The target is a bacteriocin immunity protein: MKKTEEINQIIVELYDLILNKEVKERERVSLIEAKNKLEKQEYFPRVMKDLEYQLRPLAIKSQLTPPVAAFYLKISTIGRFEQELGRGLASTPIAFGPFFQ

The starting binder is a nanobody, numbered sequentially along its chain: EVQLVESGGGVVQPGGSLRLSCAASGFTFRFSGMYWYRQAAGIERELIASINTSGTTKYVDSVKGRFTISRDNSENTMYLQMNSLRAEDTGLYYCAAKTLSSLNKLKDYWGQGTLVTVSS

The predicted pose of the binder on its target:
Amino acid sequence: MKKTEEINQIIVELYDLILNKEVKERERVSLIEAKNKLEKQEYFPRVMKDLEYQLRPLAIKSQLTPPVAAFYLKISTIGRFEQELGRGLASTPIAFGPFFQ
Amino acid sequence: EVQLVESGGGVVQPGGSLRLSCAASGFTFRFSGMYWYRQAAGIERELIASINTSGTTKYVDSVKGRFTISRDNSENTMYLQMNSLRAEDTGLYYCAAKTLSSLNKLKDYWGQGTLVTVSS
């Protein structure tokens, strides 16, 4: 799958969460911001790290809605990978199941 | 301008089949949640099937196994295949879409409805 197709798949998942009426407004605002950044072609691992950071207070309190919580776990791995490399996915790409088909 | 146009309704005998279509325009179809509702006379409109942006479907129990919702993003069209129809399926069938506007507001849109009559 091309990198552009992988990012588009994440955008599709973000729309699923954003359009879900059970998602809390605090969560929806952060998800919309991330979707908008990806649509402007901002650096993908940075956008995911920033989204993880914004959702972390709810995650710590176990207050994320279930589908957002599942998505949070996925993006936490992406953020840690970029943080360890200092520059993202250059030499050791990580394959995530449902994100990277 | 957003448009949702249902078609495919009609009169059919119990046990028969119909295929409804909902042609969409005026929004980014592939980034929308799509829904079929039905309304029998004197009853509130009820959600019967949904399909999200990822293609995941949900159904109410009364139609599970008989109805199949699908979408074709290349044609901007959603479908409802209705099999093993019963008299209780009679009603006006509405297409609905949930979208995110350019102002980041959730928007709901409705079609005009197509009538399904199941009568012996």
């Amino acid at each position: 799958m091309k990198k552009t197709e992988e990012i588009n798949q994440i955008i599709v998942e973000l729309y699923d969460l954003i359009l879900n009426k059970e998602v809390k407004e605090r969560e929806r605002v952060s998800l919309i911001e991330a979707k908008n950044k990806l649509e402007k072609q901002e650096y993908f691992p940075r956008v995911m790290k920033d989204l993880e950071y914004q959702l972390r207070p709810l995650a710590i309190k176990s207050q994320l809605t279930p589908p957002v919580a599942a998505f949070y776990l996925k993006i936490s791995t992406i953020g840690r990978f970029e943080q360890e490399l200092g520059r993202g996915l250059a030499s050791t790409p990580i394959a995530f199941g449902p994100f990277f088909q | 301008e957003v448009q949702l146009v249902e078609s495919g309704g009609g009169v059919v005998q119990p046990g028969g089949s119909l295929r409804l279509s909902c042609a969409a325009s005026g929004f980014t179809f592939r980034f929308s949640g799509m829904y079929w509702y039905r309304q029998a006379a004197g009853i509130e409109r009820e959600l019967i099937a949904s399909i999200n942006t990822s293609g995941t479907t949900k159904y109410v129990d009364s139609v599970k196994g008989r109805f199949t919702i699908s979408r074709d993003n290349s044609e901007n069209t959603m479908y409802l295949q209705m099999n093993s129809l019963r008299a209780e399926d009679t009603g006006l069938y509405y297409c609905a879409a949930k979208t995110l506007s350019s102002l980041n507001k959730l928007k709901d849109y409705w079609g005009q409805g197509t009538l399904v009559t199941v009568s012996s």

All structures and changes in binding described here are computed predictions, not measurements.

## Mutant 1: S32V

S32V, in the binder's CDR1, comes out far behind the starting design in the prediction. The serine only grazes target L19, and with valine the model finds no reliable binding arrangement. A branched side chain may fit poorly here, though so faint a contact does not explain the size of the drop.

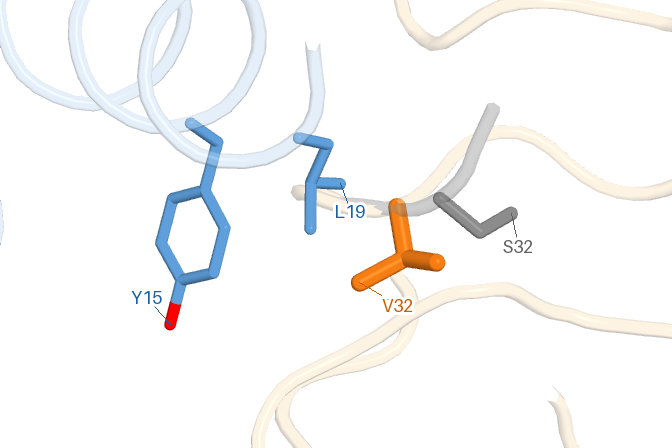
S32V beside target Y15 and L19, with the old side chain in gray, the new one in orange and target residues in blue. Only one of the repeated predictions is pictured each time, with dashes for its possible hydrogen bonds; a bond that most other predictions lack is treated as absent in the text.

## Mutant 2: S32M

With S32M, the modelled interface deteriorates, so the starting design remains the parent. Methionine is longer and greasier than serine, yet it too only brushes target L19. Both results suggest that position 32 suits a small residue.

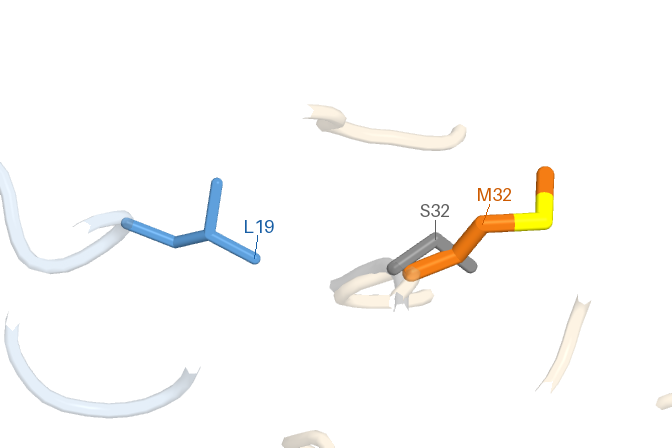
S32M beside target L19.

## Mutant 3: F31I+N52Y+S54Y+N104Y

F31I+N52Y+S54Y+N104Y changes all three CDRs and is far less likely to bind, by the model. In the parent, F31 rests against target I11, V12 and Y15, N52 touches target D16, S54 hydrogen-bonds to that aspartate, and N104 meets target I32. The mutant cannot be placed with confidence. Three new tyrosines may crowd the interface, but no single substitution can be blamed.

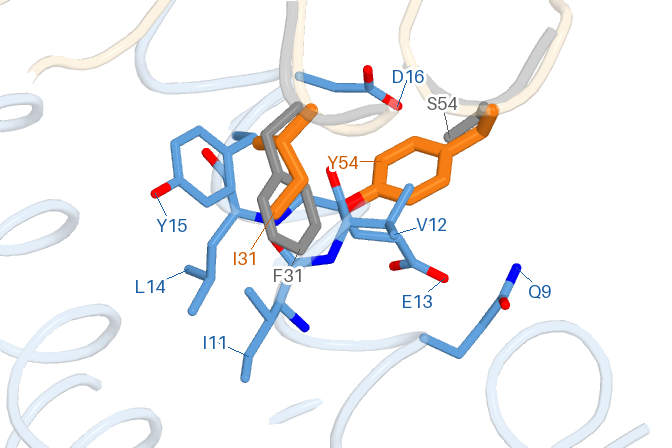
S54Y and F31I laid onto the parent's pose, with target Q9 and I11 through D16.

## Mutant 4: N104Y

On its own, N104Y in CDR3 falls behind the parent in the prediction. Tyrosine keeps the contact with target I32 and adds a hydrogen bond to target N36, while binder L100 loses touch with target K35. The large ring may shift the loop at a cost that the new bond cannot repay.

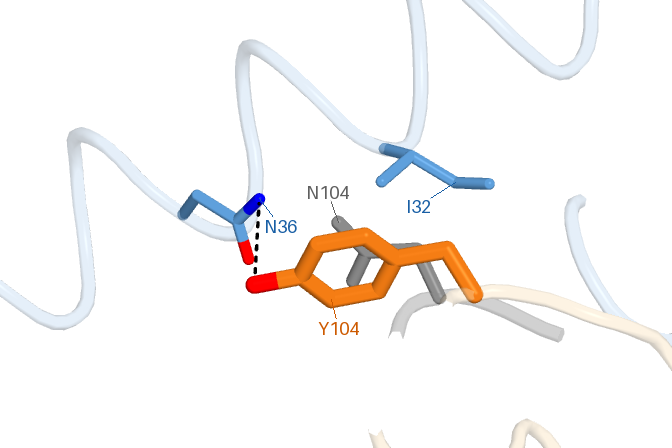
N104Y with target I32 and N36.

## Mutant 5: G33D+T99V+N104D+L106H

The modelled interface deteriorates sharply with G33D+T99V+N104D+L106H, and no dependable complex emerges. In the parent, G33 and T99 skim target L19, N104 touches target I32, and L106 nestles against target I18, L19 and R28. Placing an aspartate and a polar histidine near hydrophobic L19 is a plausible cause, although the four effects cannot be separated.

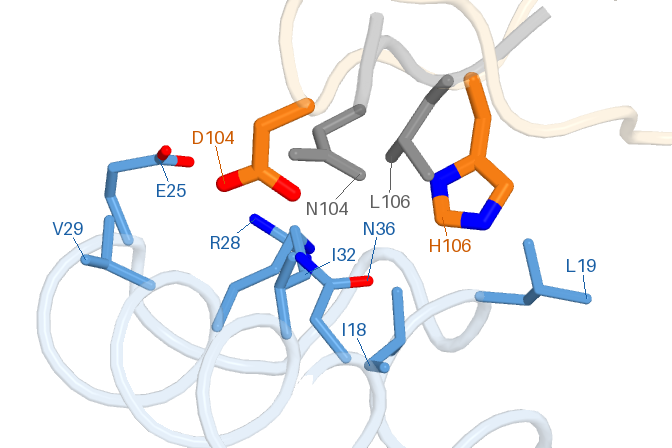
L106H and N104D laid onto the parent's pose, with target residues including I18, L19, R28, I32 and N36.

## Mutant 6: K98R

K98R, in CDR3, makes the nanobody more likely to bind, by the model. Lysine contacts only target L19. Arginine keeps that contact, hydrogen-bonds to the L19 backbone and reaches target K21. Its longer reach and broad guanidinium tip appear to outweigh the cost of bringing two positive charges together. This mutant becomes the parent.

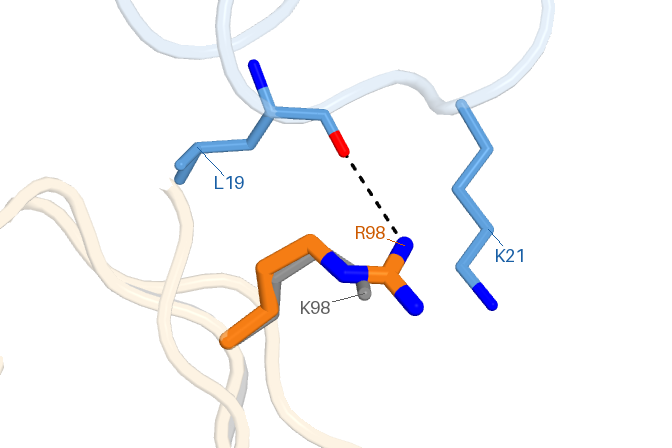
K98R with target L19 and K21.

## Mutant 7: T53V

T53V, in CDR2, comes out ahead in the prediction and is carried forward with R98. Valine has nearly the shape of threonine, with a methyl in place of the hydroxyl. It gives up side-chain hydrogen bonds to target D16 and the V12 backbone, lies against target V12 and Y15, and keeps its own backbone bond to D16. This spot seems to value nonpolar contact over polar bonds, which must compete with water.

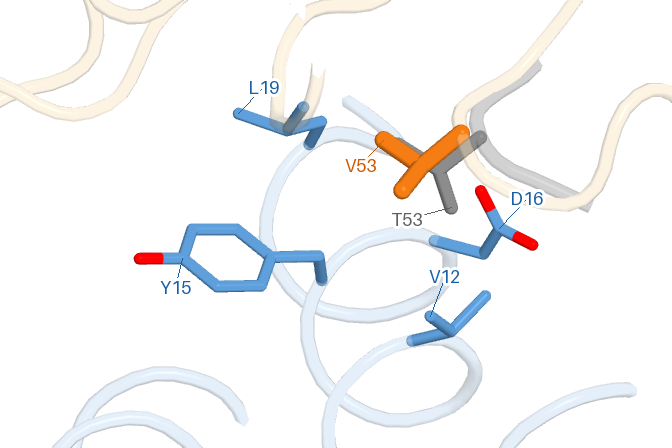
T53V among target V12, Y15, D16 and L19.

## Mutant 8: F31W+G33A+N52K+N104D

With F31W+G33A+N52K+N104D, the modelled interface improves, and all four substitutions join the parent. W31 covers target I11, V12 and Y15, where the preceding parent's phenylalanine reaches only I11 and Y15. The methyl of A33 turns a glancing approach to target L19 into a firm contact.

Binder K52 touches target D16 as asparagine does, now with a complementary charge. Binder D104 stays against target I32 and gains a hydrogen bond to N36, while binder L100 loses target K35. Any of the four could contribute, and none can take the credit alone.

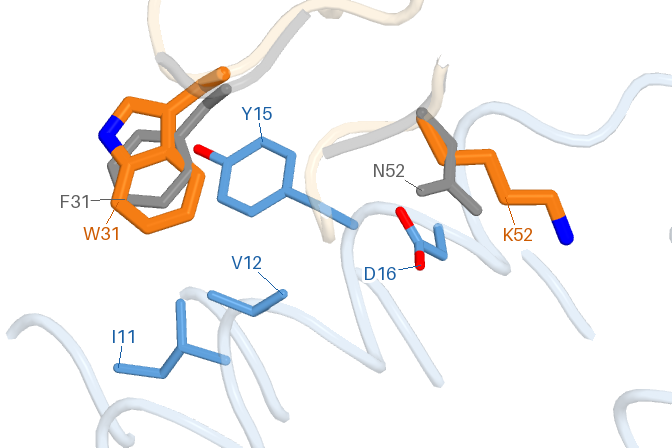
F31W and N52K with target I11, V12, Y15 and D16.

## Mutant 9: V53A

V53A is less likely to bind than the parent, by the model. The backbone hydrogen bond to target D16 survives, but alanine is too short to reach target V12 and Y15. That supports the idea that valine's nonpolar contacts matter.

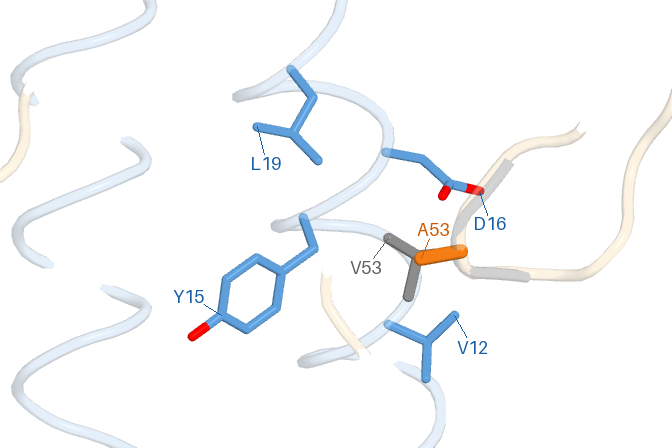
V53A among target V12, Y15, D16 and L19.

## Mutant 10: W31F+A33I+K52N+V53R

W31F+A33I+K52N+V53R lands far behind in the prediction. Binder I33 still meets target L19, but F31 retains only target Y15. Binder R53 touches Y15 too and bonds to the target's V12 backbone.

Target D16 loses its contact with binder position 52 and its hydrogen bonds to the backbone at 53 and 54. In CDR3, L100 parts from target I32 and L106 from target I18. Such scattered losses suggest that the whole binder sits differently.

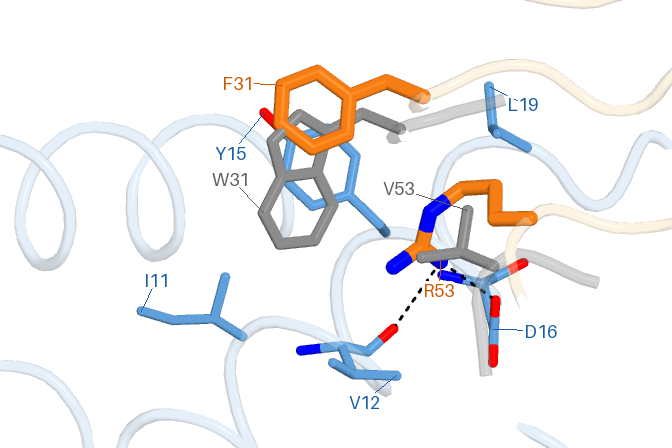
V53R and W31F with target I11, V12, Y15, D16 and L19.

## Mutant 11: V53K

V53K alone makes the modelled interface deteriorate severely. Lysine keeps the contact with target V12 and the backbone bond to D16 but loses Y15, and binder W31 slips off target V12. A long, charged side chain seems a poor match for this compact nonpolar site, even with an aspartate nearby.

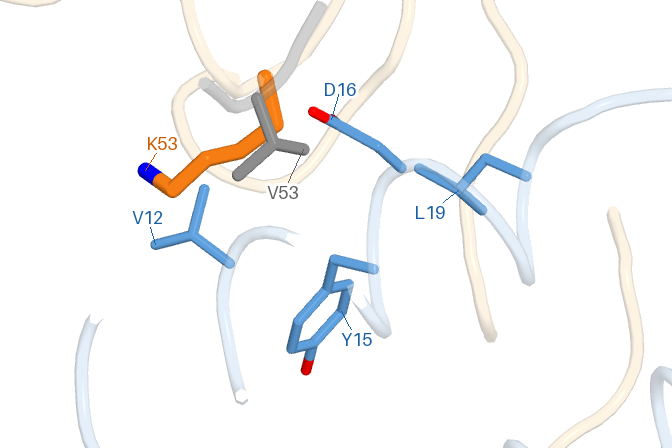
V53K among target V12, Y15, D16 and L19.

## Mutant 12: W31V

W31V comes out about level in the prediction, and the parent keeps its tryptophan. Valine holds on to target Y15 while giving up I11 and V12. The broad reach of the ring is apparently dispensable in this parent, a reminder that contacts are not all of equal worth.

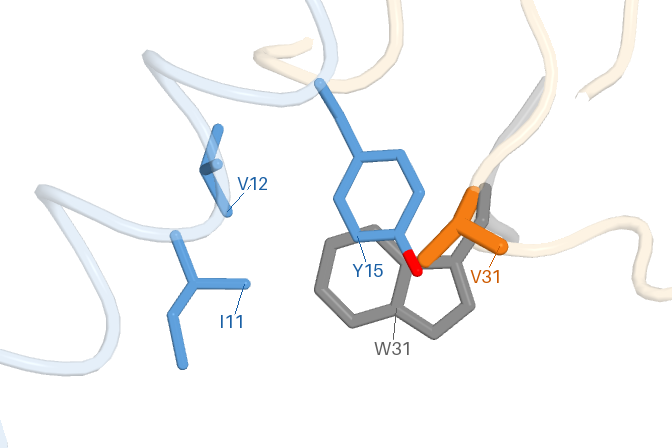
W31V with target I11, V12 and Y15.

## Mutant 13: R98I

By the model, R98I is about as likely to bind as the parent, so arginine stays. Isoleucine cannot make the hydrogen bond to the target's L19 backbone, but it still touches L19 and K21 and removes the like-charge pairing with K21. The loss and the relief may cancel, or nonpolar contact may simply be enough.

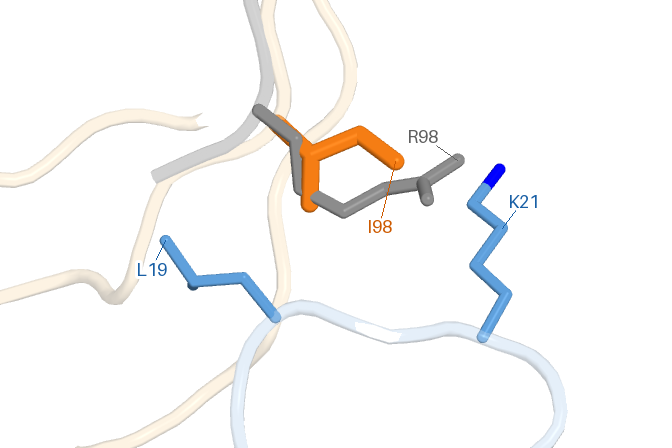
R98I with target L19 and K21.

## Mutant 14: W31F+K52S+V53T+K105R

The prediction puts W31F+K52S+V53T+K105R far behind the parent. Binder positions 31 and 53 both lose target V12, and S52 offers target D16 a hydrogen bond in place of a positive charge. Position 105 makes no lasting contact either way, while binder L100 gains target Y15 and K35. Uncovering V12 is a plausible cost, consistent with the earlier advantage of valine over threonine, but it is not isolated here.

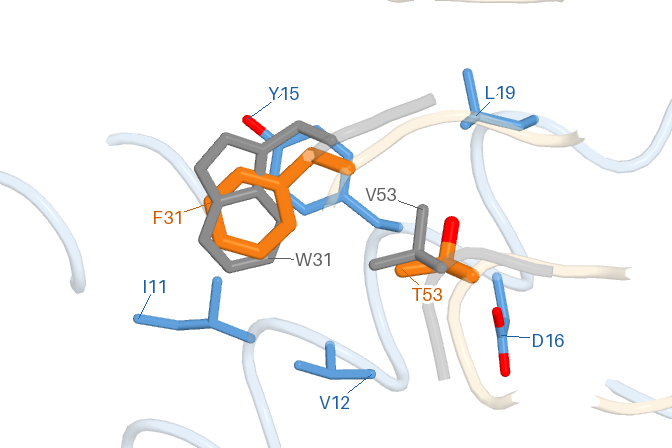
V53T and W31F with target I11, V12, Y15, D16 and L19.

## Mutant 15: K52R+K58D+S101D+K107V

K52R+K58D+S101D+K107V leaves predicted binding essentially unchanged and is not carried forward. Arginine, like lysine, sets a positive side chain against target D16, and the other three positions have no persistent target contact before or after. Binder R98 loses its bond to the target's L19 backbone, along with both its contact and its like-charge pairing with K21, at no evident net cost.

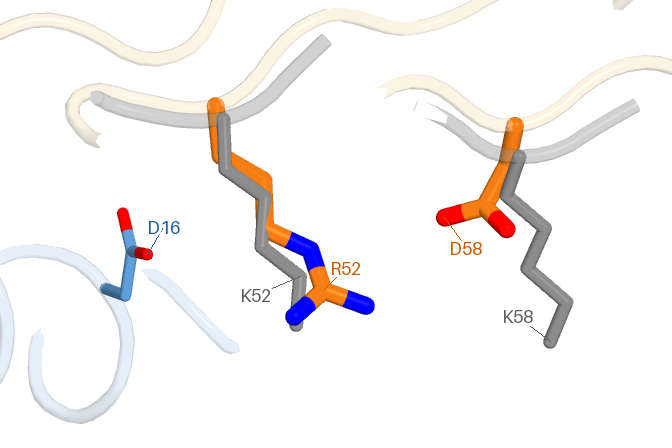
K52R and K58D with target D16.

## Mutant 16: S54F

S54F, in CDR2, is far less likely to bind, by the model. Phenylalanine reaches target Q9 and V12 and keeps the backbone bond to D16, but serine's side-chain bond to D16 disappears. Binder V53 now leans on D16, and binder A33 loses target L19. The ring's new contacts probably cannot replace a small hydroxyl partner for the carboxylate.

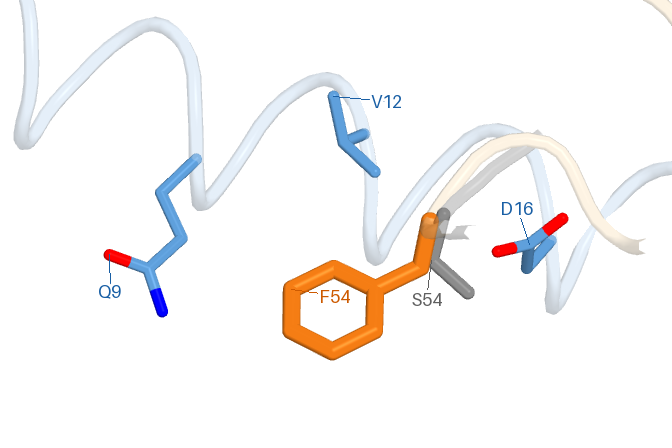
S54F with target Q9, V12 and D16.

## Mutant 17: R98A

With R98A, the modelled interface deteriorates. Alanine scarcely reaches target L19 and loses both the hydrogen bond to its backbone and the contact with target K21. CDR3 also seems to resettle: binder L100 trades target I18 and I32 for Y15, binder L103 meets target I18 and L19, and binder D104 leaves I32. Since isoleucine is tolerated, bulk at position 98 may matter more than charge.

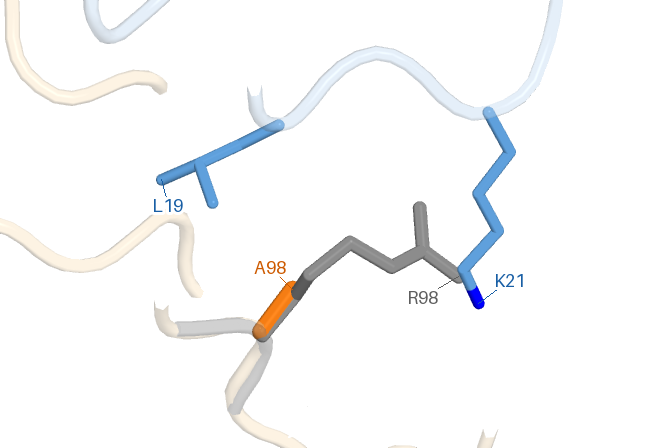
R98A with target L19 and K21.

## What this target wants

The best design is mutant 8, which carries F31W+G33A+N52K+T53V+K98R+N104D relative to the start. It comes out far ahead of the starting nanobody in the prediction, with a confidently modelled interface.

Its sequence is: EVQLVESGGGVVQPGGSLRLSCAASGFTFRWSAMYWYRQAAGIERELIASIKVSGTTKYVDSVKGRFTISRDNSENTMYLQMNSLRAEDTGLYYCAARTLSSLDKLKDYWGQGTLVTVSS

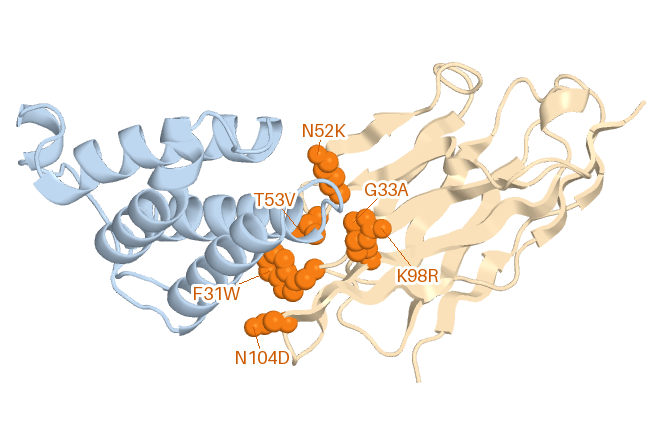
The whole final complex, with the target in pale blue, the binder in pale orange and side chains that differ from the start as orange spheres.

The predictions favor a binder that covers the nonpolar face of the target's helices while giving target D16 polar partners. CDR2 does both. A compact hydrophobic valine at 53 meets target V12 and Y15, while the serine hydroxyl at 54 and the backbone at both positions bond to D16. Lysine or arginine fits at 52, though neither is tested alone.

Around target L19, the predictions favor small binder residues at 32 and 33 and a substantial one, arginine or isoleucine, at 98. Position 31 accepts tryptophan or valine against target Y15. Binder L100 and L106 together cover target I18, L19, R28 and I32, and binder D104 bonds to target N36, although their individual worth is unresolved.

The substitutions to avoid, by the model, are valine or methionine at 32, alanine or a long positive residue at 53, alanine at 98, and aromatic rings at 54 or 104, even when those rings make new contacts.